# Mutating a minibinder against an Agarivorans DUF3301 protein

The target is a DUF3301 domain-containing protein from Agarivorans.

Target sequence: MDLLAIFLLTFIVMFFWRRRKDAERAQHLIKQKCKTLELQLLEVNFKQEKPQKMAGHWRWCRYYQFEFSSTGDSRYQGQLIMAGSQYKFELPVYRVGDDLYEG

Starting binder: NPYFDDYDFFRIGAEIFEALVAGEKGGDFRRRKREVLRRAREVASPEEVAVIEAYLDLAEELLAQ

Every structure and outcome here comes from computational prediction, and none from a binding measurement.

## Step 1: D5E + E47Q

Against the starting design, our first reference, D5E + E47Q is predicted to be damaging. The binder's loop residue Asp5 forms a salt bridge with target Arg59, and Glu47 in helix 3 rests on target Trp17. With one acid lengthened and the other neutralized, the binder cannot be placed reliably. Either mutation could be responsible.

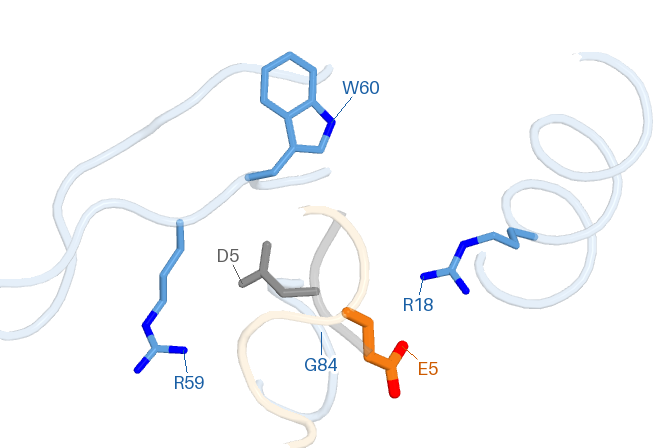
D5E near target Arg18, Arg59 and Trp60, with the old side chain gray, the new one orange and target residues blue. Here and below, any dashes link polar atoms that lie close in one sampled model; some don't hold up in repeat predictions, and the text doesn't count them.

## Step 2: N1E + D6E

N1E + D6E is predicted to be tolerated, leaving the reference unchanged. Binder Asn1 only grazes target Ser85, and Glu1 finds no lasting partner. In helix 1, Glu6 keeps the salt bridges that Asp6 makes with target Arg18 and Arg62, suggesting that either acid can serve here.

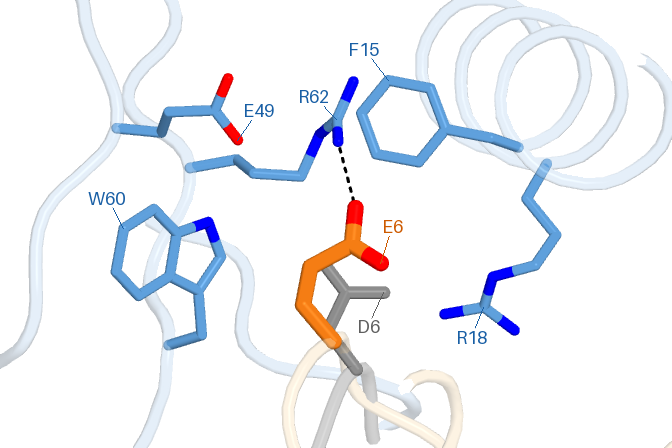
D6E among target Arg18, Glu49, Trp60 and Arg62.

## Step 3: Y3L + F9I

The prediction for Y3L + F9I is a damaging one. Binder Tyr3 lies against target Arg25 and Ser85, sharing a backbone hydrogen bond with the latter. Phe9, in helix 1, nestles among target Phe11, Met14, Phe15 and Arg18. The variant has no well-defined binding mode. Isoleucine may fill the ring's space poorly, but this pair does not isolate that effect.

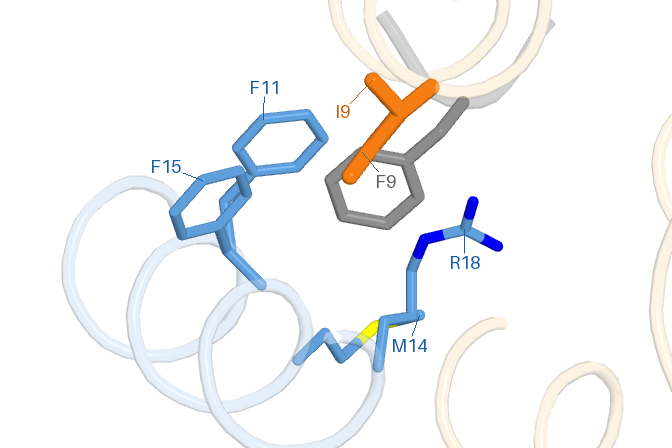
F9I laid onto the reference pose, with target Phe11, Met14, Phe15 and Arg18.

## Step 4: E48R + V51L

In helix 3, E48R + V51L is predicted to be damaging. Both original binder residues touch target Met14, and Glu48 also pairs with target Arg18. Placement becomes uncertain, plausibly because arginine turns that attraction into repulsion, although the larger leucine could also interfere.

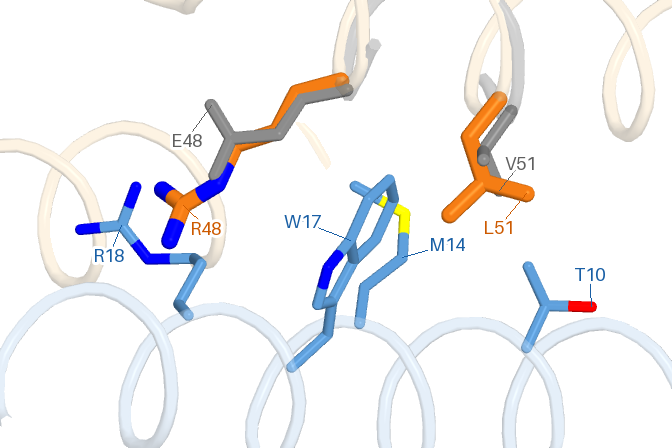
E48R + V51L superimposed on the reference pose, beside target Met14, Trp17 and Arg18.

## Step 5: D6K

D6K alone comes out as damaging in the prediction. Binder Asp6 bridges to target Arg18 and Arg62 but also lies near target Glu49, which might seem to invite a lysine. Yet no dependable complex emerges. Since glutamate is tolerated, the arginines probably set the charge preference.

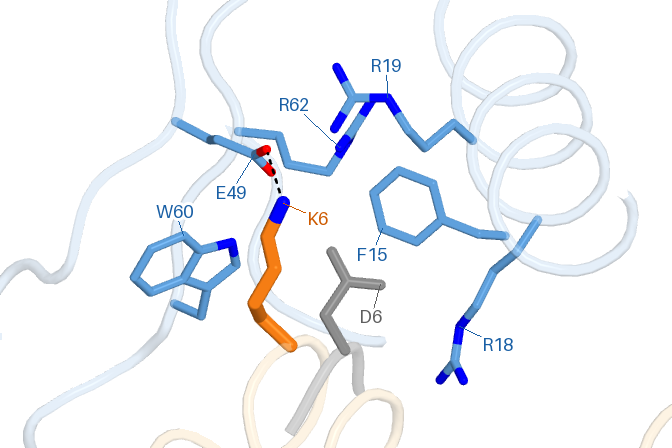
D6K with target Arg18, Arg19, Glu49 and Arg62.

## Step 6: F9E + F10Q

A damaging effect is predicted for F9E + F10Q. Both binder rings meet target Phe11 and Phe15, and without them the model finds no convincing arrangement. Polar side chains are costly to remove from water, so they likely suit this hydrophobic patch poorly.

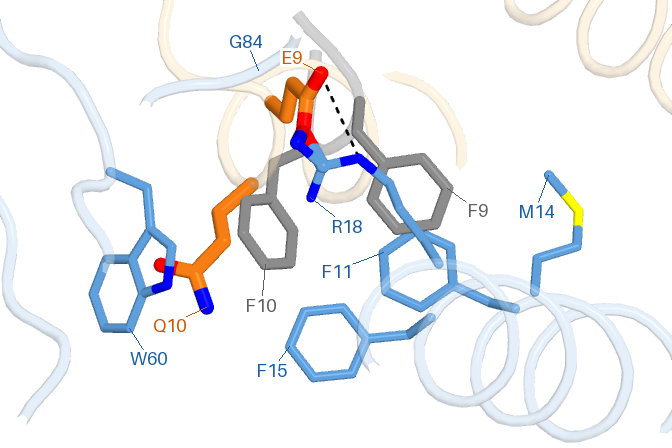
F9E + F10Q beside target Phe11, Met14, Phe15 and Arg18.

## Step 7: Y3L + F4M

Y3L + F4M is predicted to be strongly advantageous and becomes the reference. Where binder Tyr3 meets target Arg25 and Ser85, Leu3 instead settles against target Trp17 and Arg18, while binder Pro2 takes up the Ser85 contact. Met4 retains Phe4's backbone hydrogen bond to target Arg18.

The loop may now fit the target helix better, though the credit belongs to the pair. Y3L also appears in step 3, so its partner mutation evidently matters.

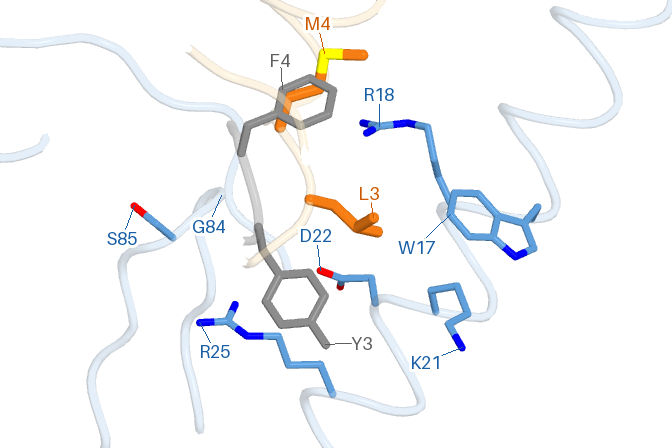
Y3L + F4M with target Trp17, Arg18, Arg25 and Ser85.

## Step 8: Y7E

In helix 1, Y7E is predicted to be advantageous, and it is carried forward. Binder Tyr7 leans on target Arg59 and Trp60. Glu7 replaces this packing with a salt bridge to Arg59 and a hydrogen bond to the Trp60 backbone. A carboxylate, both charged and a good acceptor, appears to match this site better than a ring.

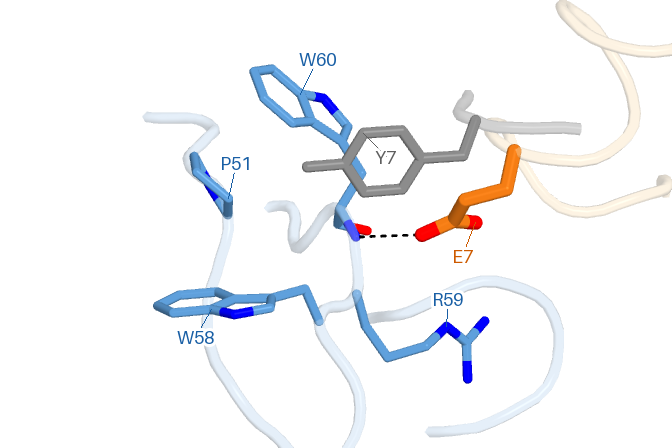
Y7E near target Trp58, Arg59 and Trp60.

## Step 9: L3Q + D6M

L3Q + D6M is predicted to be severely damaging. In the reference, binder Leu3 contacts target Trp17, Arg18 and Lys21, while Asp6 pairs with target Arg18 and Arg19. The variant lacks a trustworthy position, which could reflect lost hydrophobic packing, lost charge pairing or both.

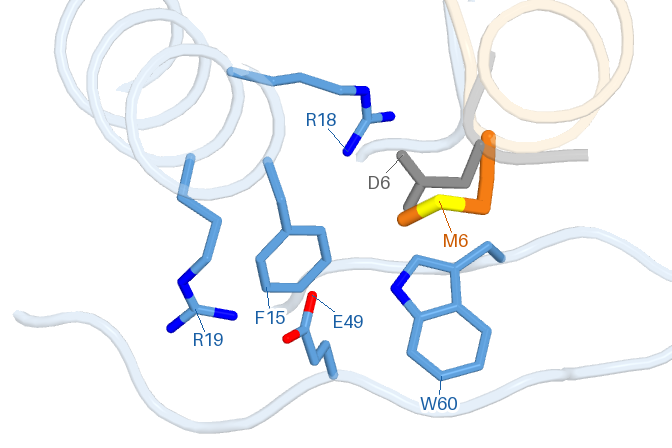
D6M among target Arg18, Arg19, Glu49 and Trp60.

## Step 10: Y55I

The model finds Y55I highly damaging. From helix 3, binder Tyr55 lies against target Ile6 and Phe7 and hydrogen-bonds to the backbone of target Leu3. Isoleucine is shorter and has no hydroxyl, which may explain why the binder no longer docks convincingly.

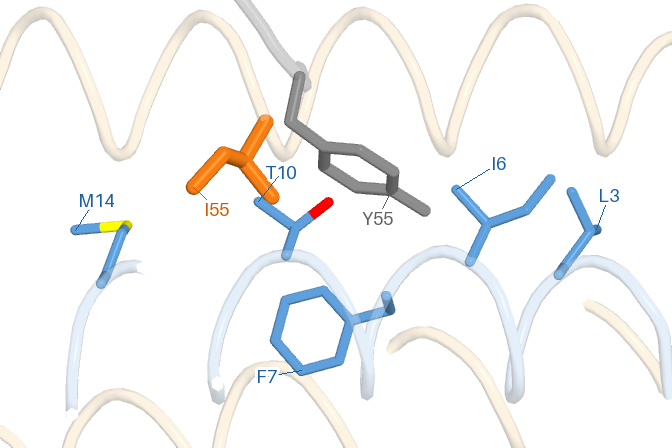
Y55I beside target Leu3, Ile6 and Phe7.

## Step 11: G13L + L62K

Predicted to be advantageous, G13L + L62K gives the next reference. Binder Gly13 hardly reaches target Phe7 and Phe11, whereas Leu13 packs against both. Lys62 keeps the contact that Leu62 makes with target Leu3. Target Phe11 also changes neighbors, leaving binder Phe9 and Phe10 for Ile16, Ile52 and Tyr55. Filling the space beside glycine is a plausible source of the gain, but neither mutation is tested alone.

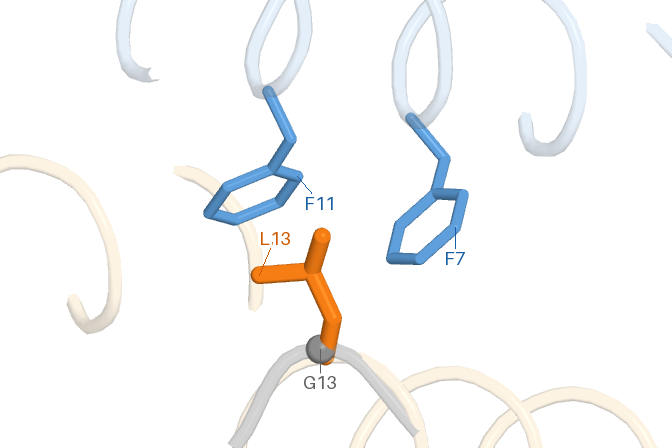
G13L with target Phe7 and Phe11.

## Step 12: E7Q

E7Q is predicted to be damaging. Binder Gln7 merely brushes target Trp58, losing Glu7's salt bridge to target Arg59 and its hydrogen bond to the Trp60 backbone. The two side chains are similar in size, so the comparison points to charge.

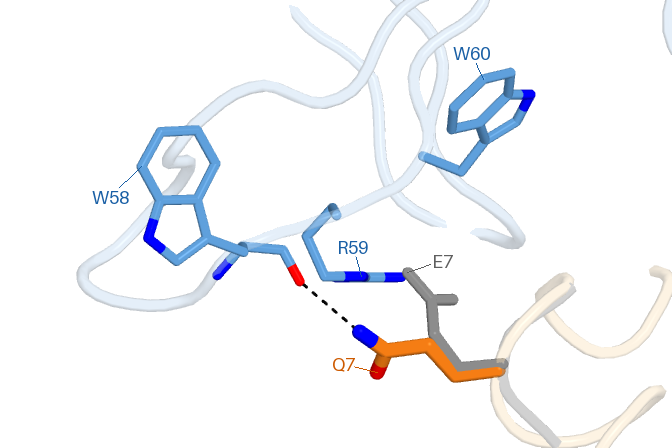
E7Q beside target Trp58, Arg59 and Trp60.

## Step 13: I52W

For I52W, in helix 3, the computed effect is damaging. Binder Ile52 touches target Phe11, while Trp52 reaches target Phe7, Thr10 and Met14. Phe11 returns to binder Phe9 and Phe10 and loses Ile16 and Tyr55. The bulky indole seems to disturb the packing established in step 11.

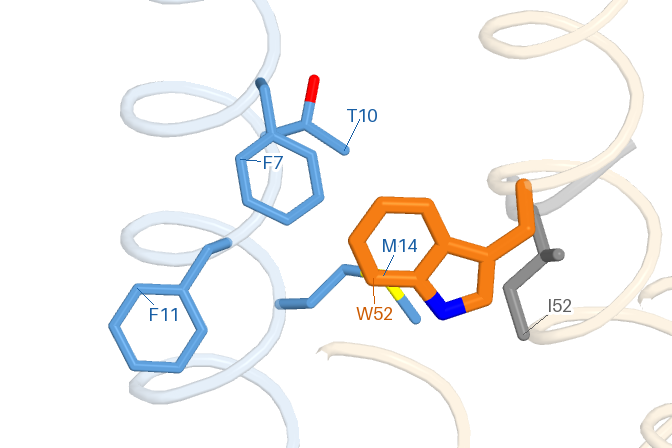
I52W among target Phe7, Thr10, Phe11 and Met14.

## Step 14: E7Y

The reversion E7Y is predicted to be damaging. Binder Tyr7 spreads over target Pro51, Trp58, Arg59 and Trp60 but gives up glutamate's salt bridge and hydrogen bond. Broader packing apparently cannot replace those polar interactions, in agreement with step 8.

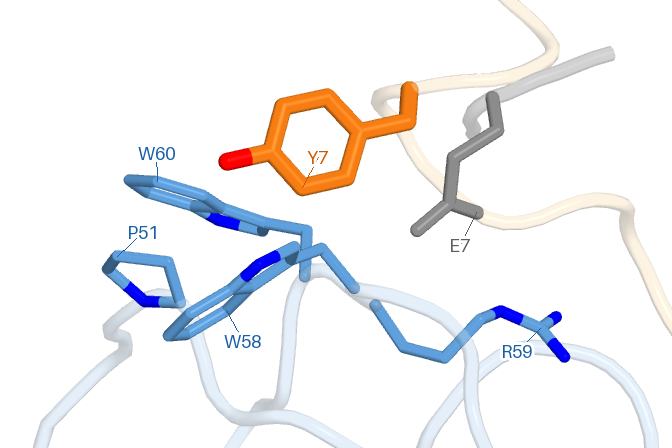
E7Y with target Pro51, Trp58, Arg59 and Trp60.

## Step 15: Y55L

Y55L is damaging according to the model. Binder Leu55 still touches target Ile6 and Phe7 and adds Thr10, but loses target Phe11 and the hydrogen bond to target Leu3. Together with Y55I, made on an earlier reference, this suggests that hydrophobicity alone is insufficient. Neither mutation separates the ring's role from the hydroxyl's.

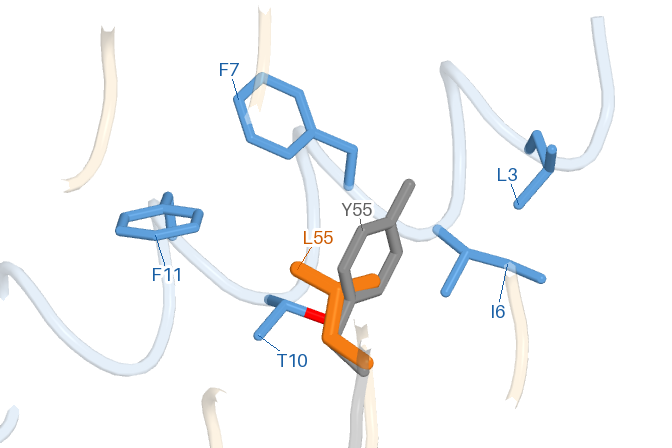
Y55L near target Leu3, Ile6, Phe7, Thr10 and Phe11.

## Step 16: D6T + L63P

D6T + L63P is predicted to be very damaging. Binder Asp6 pairs with target Arg18, and Leu63 rests on target Leu3. Threonine removes the charge, while proline may distort the end of helix 3. Either could explain why no reliable complex is found.

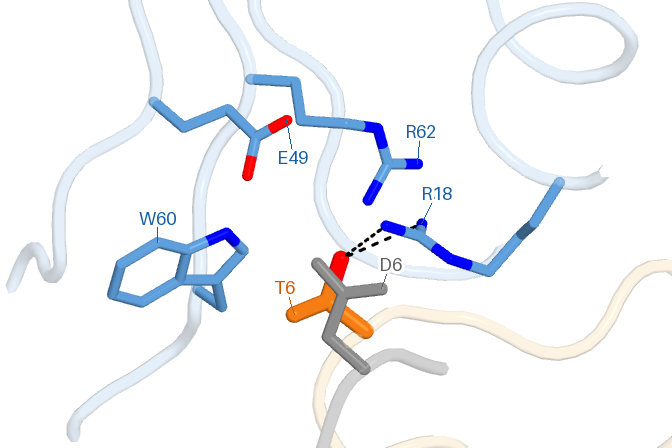
D6T with target Arg18, Glu49, Trp60 and Arg62.

## Step 17: F10W + I52A

A strongly damaging outcome is predicted for F10W + I52A. Binder position 10 shifts from target Phe15 to Phe11, while Ala52 loses Ile52's hold on Phe11. Farther away, binder Leu3 leaves target Trp17 and Arg18, and Asp5 loses its bridge to target Arg59. Enlarging one side chain while shrinking another may shift the whole binder.

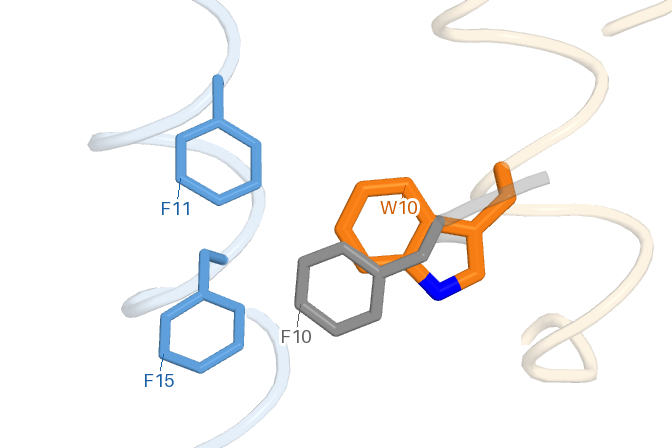
F10W beside target Phe11 and Phe15.

## The final design: Y3L + F4M + Y7E + G13L + L62K

The best design is the reference from step 11, which also carries the mutations of steps 7 and 8. Together they are predicted to be strongly advantageous over the start, with a confidently modelled interface.

Final binder: NPLMDDEDFFRILAEIFEALVAGEKGGDFRRRKREVLRRAREVASPEEVAVIEAYLDLAEEKLAQ

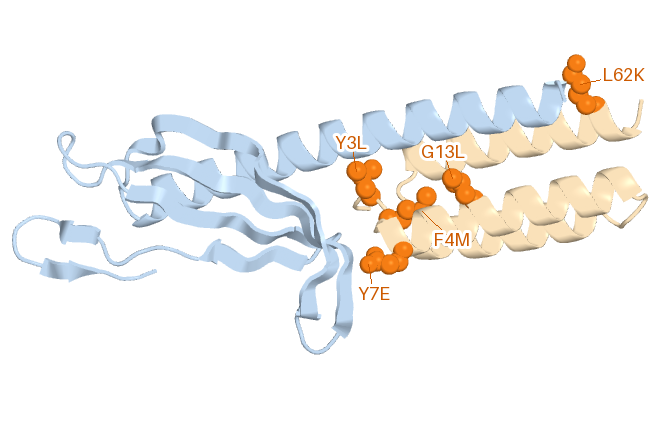
The final complex, with the target pale blue, the binder pale orange and side chains that differ from the start as orange spheres.

## What this target wants from a binder

The predictions favor acids facing the target's arginines. Binder position 6, near target Arg18, accepts aspartate or glutamate, and position 7 prefers glutamate to glutamine or tyrosine opposite target Arg59. Binder Asp5 and Glu48 also form salt bridges, though neither is tested alone.

Along the target helix, they favor well-fitted hydrophobic side chains. Binder Phe9 and Phe10 cover target Phe15, while Leu13, Ile16 and Ile52 gather around target Phe11. Binder position 55 does best with tyrosine, which combines packing with a hydrogen bond to the target backbone. In the binder's loop, the favored pair is Leu3 with Met4, beside target Trp17 and Arg18.

The predictions argue against lysine at binder position 6, leucine or isoleucine at 55, and tryptophan at 52. Paired mutations add less certain warnings against polar residues at 3, 9 and 10, neutral ones at 6, and a positive charge at 48.